# Mutations in a minibinder designed against *Akkermansia* LptC

The target is the LPS export ABC transporter periplasmic protein LptC from *Akkermansia*, possibly a single domain of it.

Target sequence: MMKLLSTCILATAMHGMAAQADTSLPAATPFAGVDKKLPMLELLPVGKVLPKVSLSRYEGPRLSMLLTASSVTVAAPQEIAASILNIYLYGKDNQTSRLFTRAASYFLDKKLVVSHTETTLKEENISARGTGLYLDTDIKRGIILGPVQTTIRTDQRNK

Starting binder sequence: EKEYEFRFRHIFYFGMNKKIRKKYIKLLKRMAKAYNSGNITDEVLDKFDRKIEALFREAEEEEE

Predicted starting complex, target first:
């Protein structure tokens, strides 16, 4: 049974991640004023505002995604509004990506992050800047909305 | 270090291994070259997007 994969789904995984976090990840953060974790976003009342929010998603023991926001508002039962949002994506082979946008909605039931404001993506070989974002956290796919200026940097190793 | 730029939309998938990511970067470079040479239409851009989506599906199937 593929229990490891099912426990990493973002909205449902908030409960699973809290249960799986018996190893204290990412509790080993060195930051003063440690960001507050929200293991059960679906239980917060509409209108609640929380500062300095951090949300972790795991695939088994591996951290796959980390969302941080300067503030979060519960806009509807299945909708979280985030300000100053960073999304850190931890891919295979130690590949990492960072998305940044100043305002976004996270639709918990659709597993979708949407922004209609400027969004940047930064990776080892790619930088992209556009006017918005659609990110499907379930299938790990996204679109930076256009017009997008995409810069691709290569060295000789990326033949 | 070479830089390639284009202005369209950017689709991405963070489940690729390094092998498939190399193919993805090559497709993006080809798209940028078409864009910068002025040989770009909506149909050509959609064609590149479909090729990139096929790479994403290849990456998903290799995980099965």
């Amino acid at each position: 049974m593929m229990k490891l994969l099912s426990t990493c789904i973002l909205a449902t995984a908030m409960h699973g991640m809290a249960a799986q976090a018996d190893t204290s990840l990412p509790a080993a953060t060195p930051f003063a004023g440690v960001d507050k974790k929200l293991p059960m976003l679906e239980l917060l009342p509409v209108g609640k505002v929380l500062p300095k929010v951090s949300l972790s998603r795991y695939e088994g023991p591996r951290l796959s995604m980390l969302l941080t926001a300067s503030s979060v508002t519960v806009a509807a039962p299945q909708e979280i509004a985030a300000s100053i949002l960073n999304i850190y994506l931890y891919g295979k082979d130690n590949q990492t990506s960072r998305l940044f946008t100043r305002a976004a909605s996270y639709f918990l039931d659709k597993k979708l992050v949407v922004s209609h404001t400027e969004t940047t993506l930064k990776e080892e070989n790619i930088s992209a800047r556009g006017t918005g974002l659609y990110l499907d956290t379930d299938i790990k796919r996204g679109i930076i909305l256009g017009p997008v200026q995409t810069t691709i940097r290569t060295d000789q190793r990326n033949k | 270090e070479k830089e390639y730029e284009f202005r369209f939309r950017h689709i991405f998938y963070f489940g690729m291994n390094k092998k498939i990511r190399k193919k993805y970067i090559k497709l993006l470079k080809r798209m940028a070259k078409a864009y910068n040479s002025g040989n770009i239409t909506d149909e050509v851009l959609d064609k590149f997007d479909r090729k990139i989506e096929a790479l994403f599906r290849e990456a998903e199937e290799e995980e099965e």

All structures and effects on binding described here are computed predictions, not measurements.

## The paired strands

The first mutant combines E5S, F6Y and F8Y in the binder's first strand with K29I in its first helix. E5 hydrogen-bonds to target Q149, F6 and F8 pair backbones with target T150 and V148, and K29 lies against target I152 and T154. Predicted affinity is higher, and all four mutations are carried forward. Both tyrosines preserve the pairing, S5 makes little contact, and I29 rests on target I152. That nonpolar match may help, although no mutation is isolated.

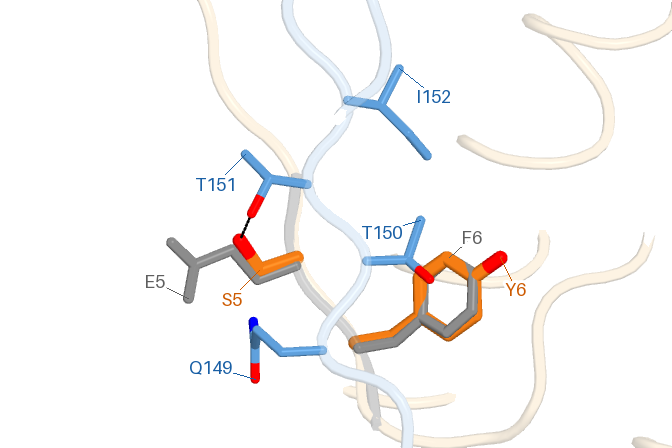
Binder mutations F6Y and E5S beside target Q149 to I152, with old side chains gray, new ones orange and target residues blue. These views use one predicted model apiece and draw its polar contacts as dashes; the discussion ignores those that don't recur across predictions.

The next mutant carries F12Q, N17T, R21Y and I29F. F12, on the second strand, sits among target L99, L121, L133, L135 and I144. Loop residue N17 grazes the target, R21 in the first helix forms a salt bridge with target E123, and I29 touches target I152. By the model, this mutant is far less likely to bind. The pose shifts, Q12 moves toward target A128 and V148, and Y21 cannot form the salt bridge. Removing a ring from a hydrophobic pocket is a plausible contributor.

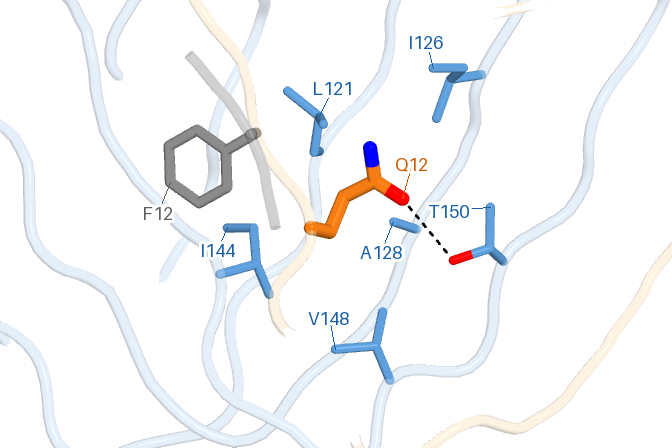
F12Q near target A128, I144 and V148, with the old binder laid onto the new pose.

Y6N and H10M alter both binder strands, where Y6 packs against target T150 and I152 and H10 against target A128, I144 and V148. The pair is expected to reduce affinity. M10 stays paired with target I144, but N6 now pairs with target V148, so the first strand has slipped by two residues. The ring at position 6 may help hold the register.

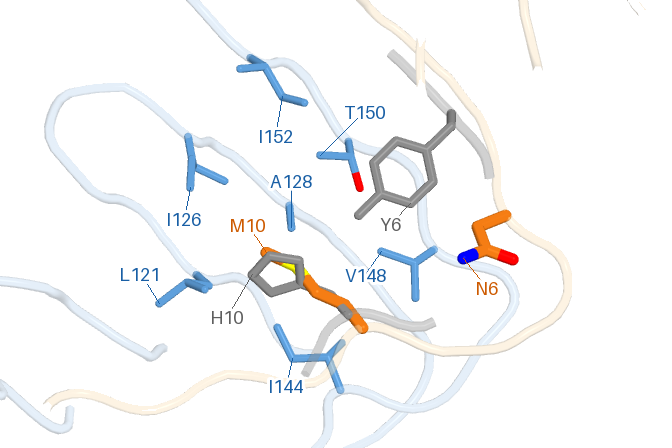
H10M and Y6N with target A128, I144, V148, T150 and I152.

## The loops and strand ends

E63N changes a residue in the binder's tail that forms a salt bridge with target K92. Predicted affinity is essentially unchanged, and the mutation is not kept. N63 hydrogen-bonds to the same lysine, which suggests that charge matters little here.

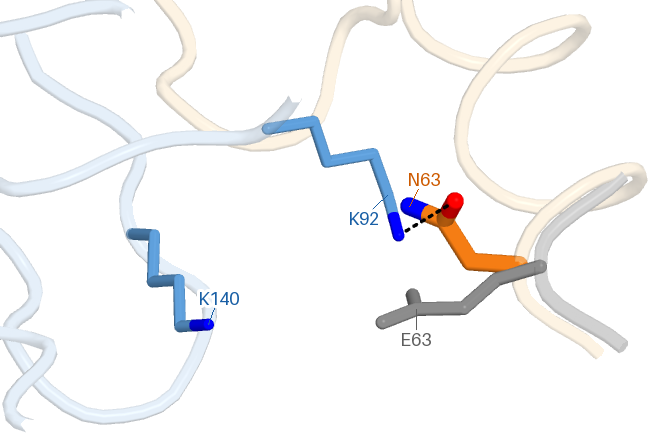
E63N near target K92 and K140.

F14E is paired with R57K. Loop residue F14 contacts target L89 and K140, while R57, in the second helix, only brushes target R141. The mutant is about as likely to bind, by the model, and the best design so far stands. E14 keeps the backbone bond to target K140 and hydrogen-bonds to target S97, perhaps offsetting repulsion from target E123. K57 has no stable contact.

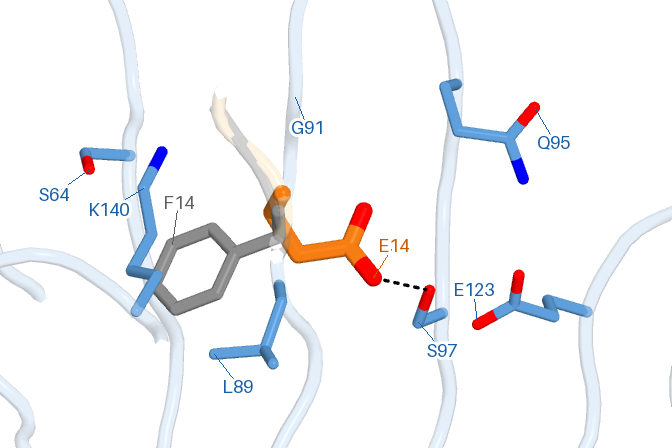
F14E among target L89, S97, E123 and K140.

K2L and F14Q replace binder residues whose backbones bond to target T154 and K140, respectively. Again, predicted affinity hardly moves, and neither is retained. Both backbone bonds survive, and Q14 adds hydrogen bonds to target G91 and S97. Position 14 apparently does not require a ring.

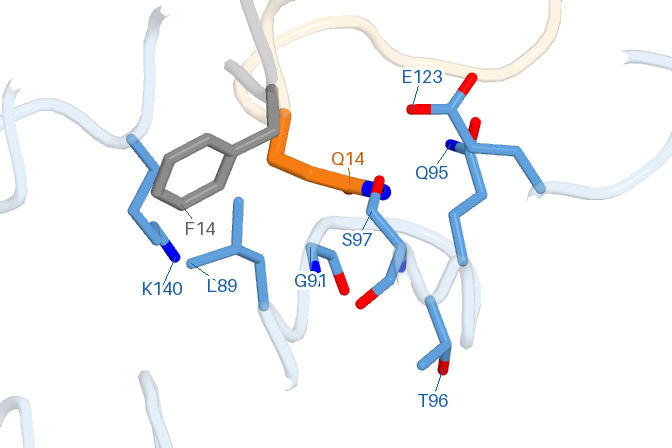
F14Q among target L89, G91, S97 and K140.

Another mutant combines E1R, K2R, Y4F and Y24I. E1 forms a salt bridge with target R153, K2 and Y4 pair with target T154 and I152, and Y24 in the first helix covers target I126. These mutations are expected to reduce affinity sharply. The model finds no reliable placement for the binder, so contacts cannot explain the result. Repulsion between R1 and target R153 is one possibility.

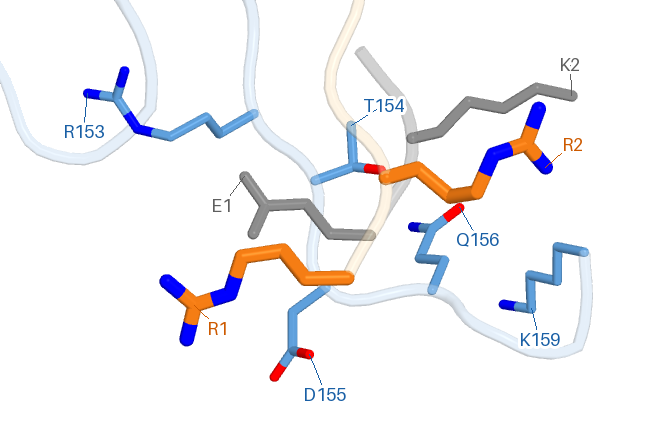
E1R and K2R with target R153 to Q156 and K159.

## The second strand and second helix

I11F changes a second-strand residue that leans on target I143. Predicted affinity rises, making this the best design so far. F11 touches the same isoleucine, and its broader ring probably covers that nonpolar side chain better. Elsewhere, binder Y4 gains packing with target I152, and binder S5 and H10 gain hydrogen bonds to target Q149 and T150.

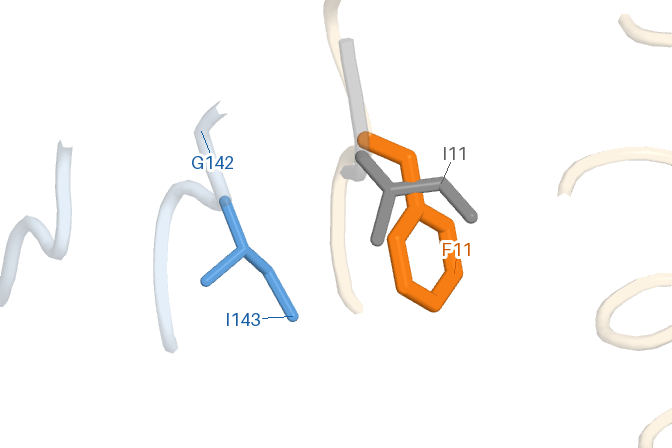
I11F beside target G142 and I143.

K2E, E3L, F12Q and K18E are introduced together. K2 pairs with target T154, E3 forms a salt bridge with target R153, F12 fills the hydrophobic pocket, and K18 in the first helix contacts target D93. The model rates this mutant less likely to bind. Q12 hydrogen-bonds to target E123 but gives up most of the pocket, L3 loses the salt bridge, and E18 puts a like charge beside target D93. Any of these could contribute.

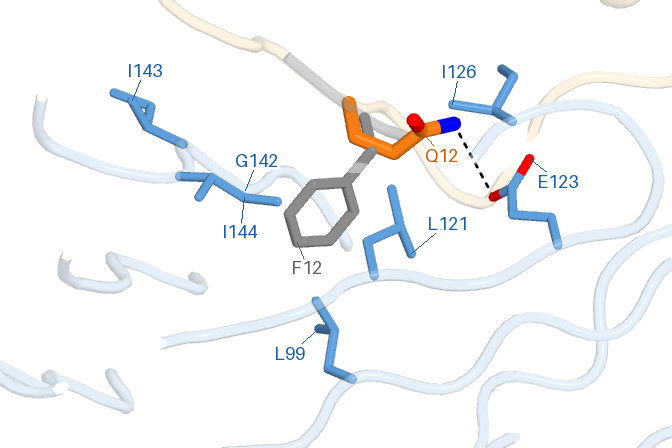
F12Q among target L99, L121, E123 and G142 to I144.

F56E alters a residue in the binder's second helix that packs against target R141. Predicted affinity is lower, even though E56 gains a salt bridge to that arginine. An aromatic face may suit R141 better, or the ring may support the binder's own fold. The salt bridge between binder E1 and target R153 also disappears.

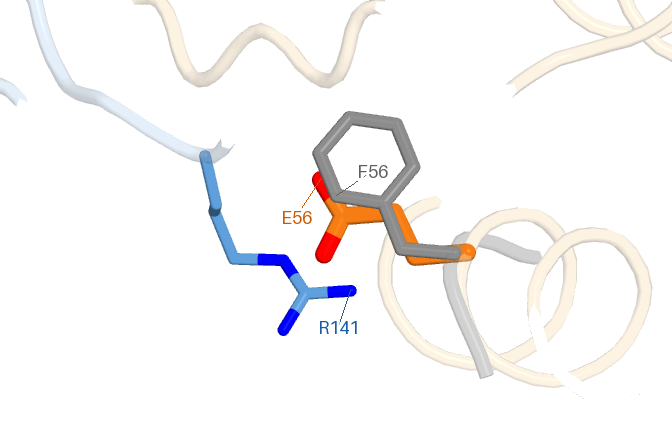
F56E next to target R141.

## Side chains along the sheet

R7A shortens a first-strand side chain that packs against and hydrogen-bonds to target Q149. This mutation alone is expected to reduce affinity greatly. A7 only skims target V148, and the hydrogen bonds from binder S5 and H10 to target Q149 and T150 are lost. Arginine's reach across to the target strand may steady this whole stretch.

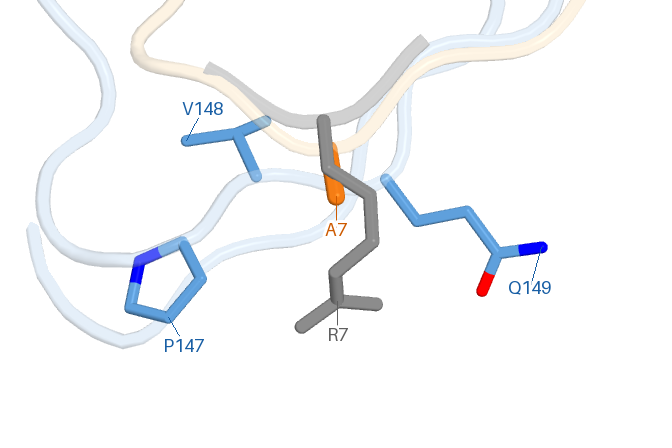
R7A opposite target P147, V148 and Q149.

Y4K and Y6F change the two binder tyrosines that pack against target I152. The resulting design is much less likely to bind, by the model. F6 keeps the contacts of Y6, whereas K4 retains only its backbone bond. This points tentatively to the loss of the ring at position 4, though the Y6 hydroxyl could also matter.

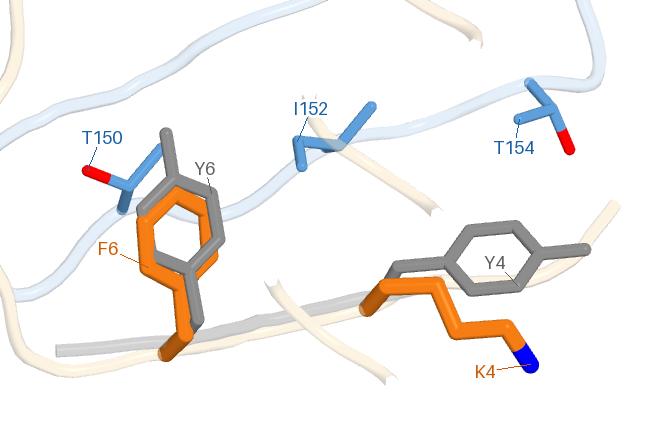
Y6F and Y4K with target T150, I152 and T154.

The next mutant combines E1I, Y4Q, F12H and M16Q. E1 forms a salt bridge with target R153, Y4 packs against target I152, F12 occupies the pocket, and the backbone of loop residue M16 bonds to target Q95. Predicted affinity falls steeply. The pose shifts, H12 moves toward target A128 and V148, and Q16 meets target K140. I1 loses the salt bridge and Q4 the packing. Like glutamine, histidine may be too polar for the pocket.

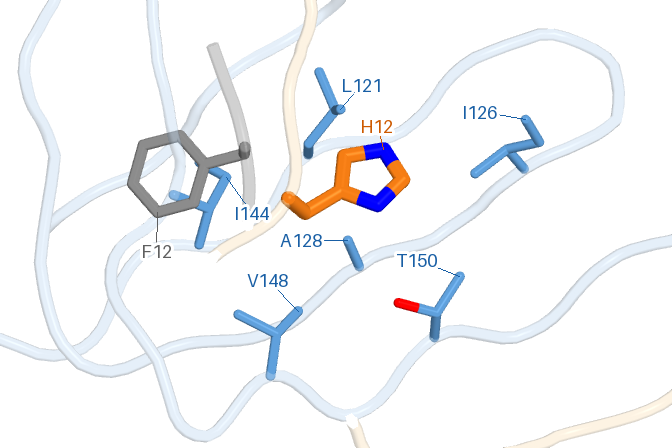
F12H near target A128, I144 and V148, with the old binder laid onto the new pose.

E3L, R7E, R9A and F14W span the binder's strands and adjoining loops. The original residues contact target R153, Q149, I143 and L89, respectively, among others. Together the mutations are expected to reduce affinity. W14 reaches target L135 and R141, but L3 forms no salt bridge, and E7 and A9 make little contact. Losing the interaction with target Q149 is a likely factor, as with R7A.

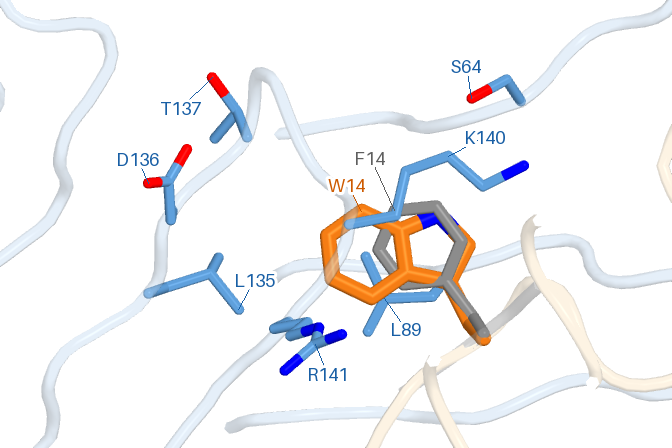
F14W among target L89, L135, K140 and R141.

Y6S, Y8F, N17Y and I29Y come next. Y6 and Y8 pair with target T150 and V148, N17 lightly contacts target K92, and both Y6 and I29 pack against target I152. Predicted affinity is far lower. Y17 and Y29 gain packing with target K92 and T154, but S6 and F8 now pair with target V148 and G146. This repeats the slip seen with Y6N, again suggesting that a ring at position 6 holds the register.

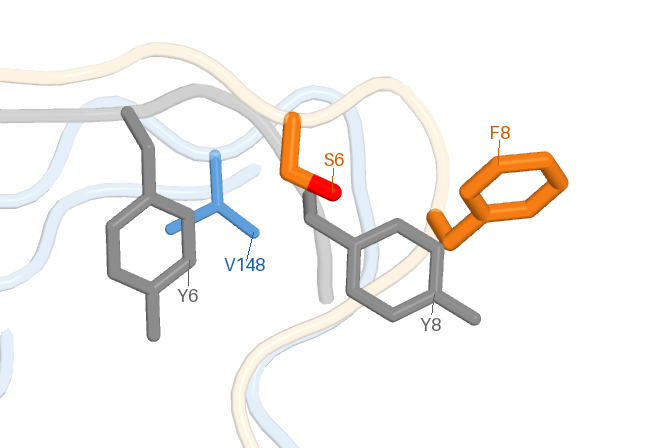
Y6S and Y8F near target V148, with the old binder laid onto the new pose.

## The N-terminus and connecting loops

E1M and F14A replace the binder's salt-bridge partner for target R153 and the ring that touches target M65, L89, G91 and K140. The pair is expected to enhance affinity, and both join the best design so far. M1 lies along target R153 and T154, while A14 keeps the backbone bond and packing with target K140. Methionine's packing may outweigh the lost salt bridge, and position 14 seems to work mainly through its backbone, but the two effects cannot be separated.

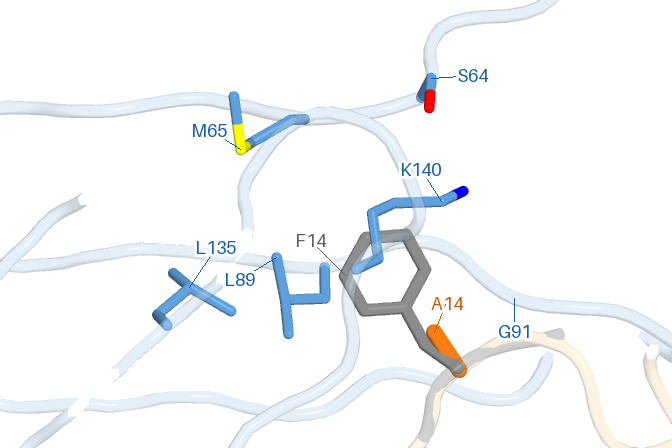
F14A with target M65, L89, G91 and K140.

K2Q changes a first-strand residue whose backbone pairs with target T154. By the model, the mutant is less likely to bind. Q2 keeps that pairing, and the hydrogen bond from binder S5 moves from target Q149 to T151. These small differences offer no clear explanation.

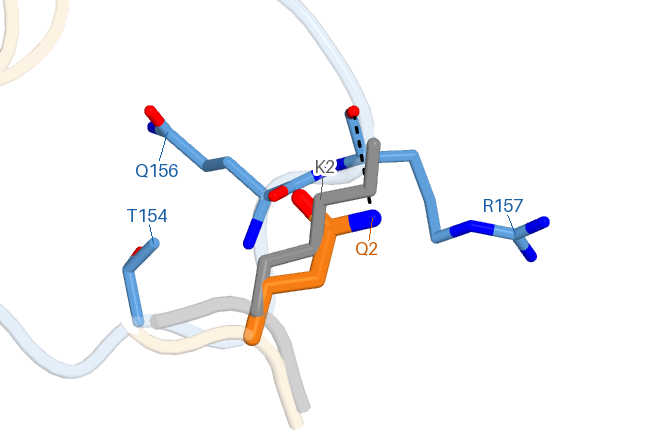
K2Q near target T154, Q156 and R157.

R9F and M16H alter two binder loops, where R9 rests on target I143 and M16 grazes target K92. Predicted affinity drops markedly. The pose shifts, the first strand slips, and H16 has no lasting contact. F9 settles against target A128, I144 and V148, the site formerly held by binder H10. Its ring may compete for this nonpolar patch and pull the strands out of register.

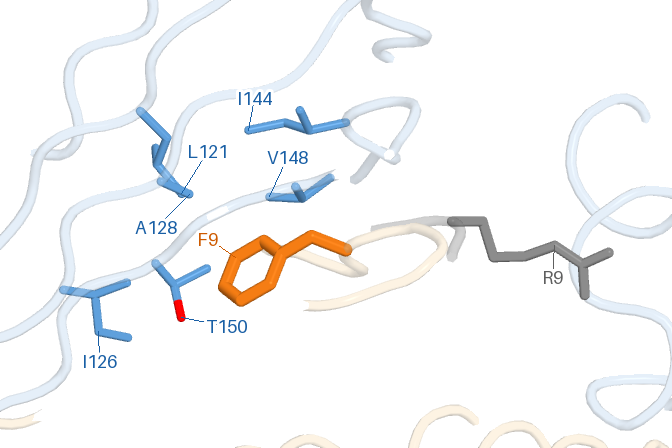
R9F among target A128, I144 and V148, with the old binder laid onto the new pose.

## What the predictions favor

The best design overall carries E1M, E5S, F6Y, F8Y, I11F, F14A and K29I. Its predicted affinity is far higher than that of the starting design, and its interface is modelled with confidence.

Final binder sequence: MKEYSYRYRHFFYAGMNKKIRKKYIKLLIRMAKAYNSGNITDEVLDKFDRKIEALFREAEEEEE

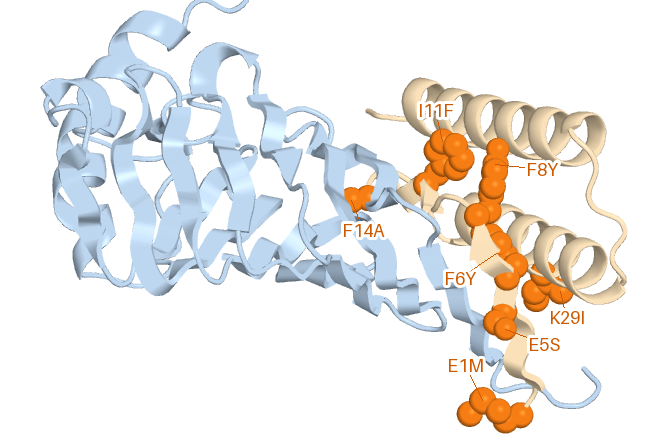
The final complex, with the target pale blue, the binder pale orange and side chains that differ from the start as orange spheres.

The predictions favor a binder that pairs one strand with target V148 to T154 and another with target K140 to I144, both held in register. Binder positions 4 and 6 suit tyrosines against target I152, and position 7 suits arginine reaching target Q149. Phenylalanine is favored at position 11 against target I143, at 12 in the leucine-lined pocket, and at 56 against target R141. Position 14 accepts small or polar side chains, and the salt bridges at positions 1 and 63 appear dispensable. Lysine is preferred to glutamine at position 2.

The clearest changes to avoid are alanine at binder position 7 and glutamate at 56. Evidence from combined mutations also argues against polar residues at 12, loss of the rings at 4 or 6, and phenylalanine at 9. New contacts are not expected to help when they come at the cost of the strand register or the filled pocket.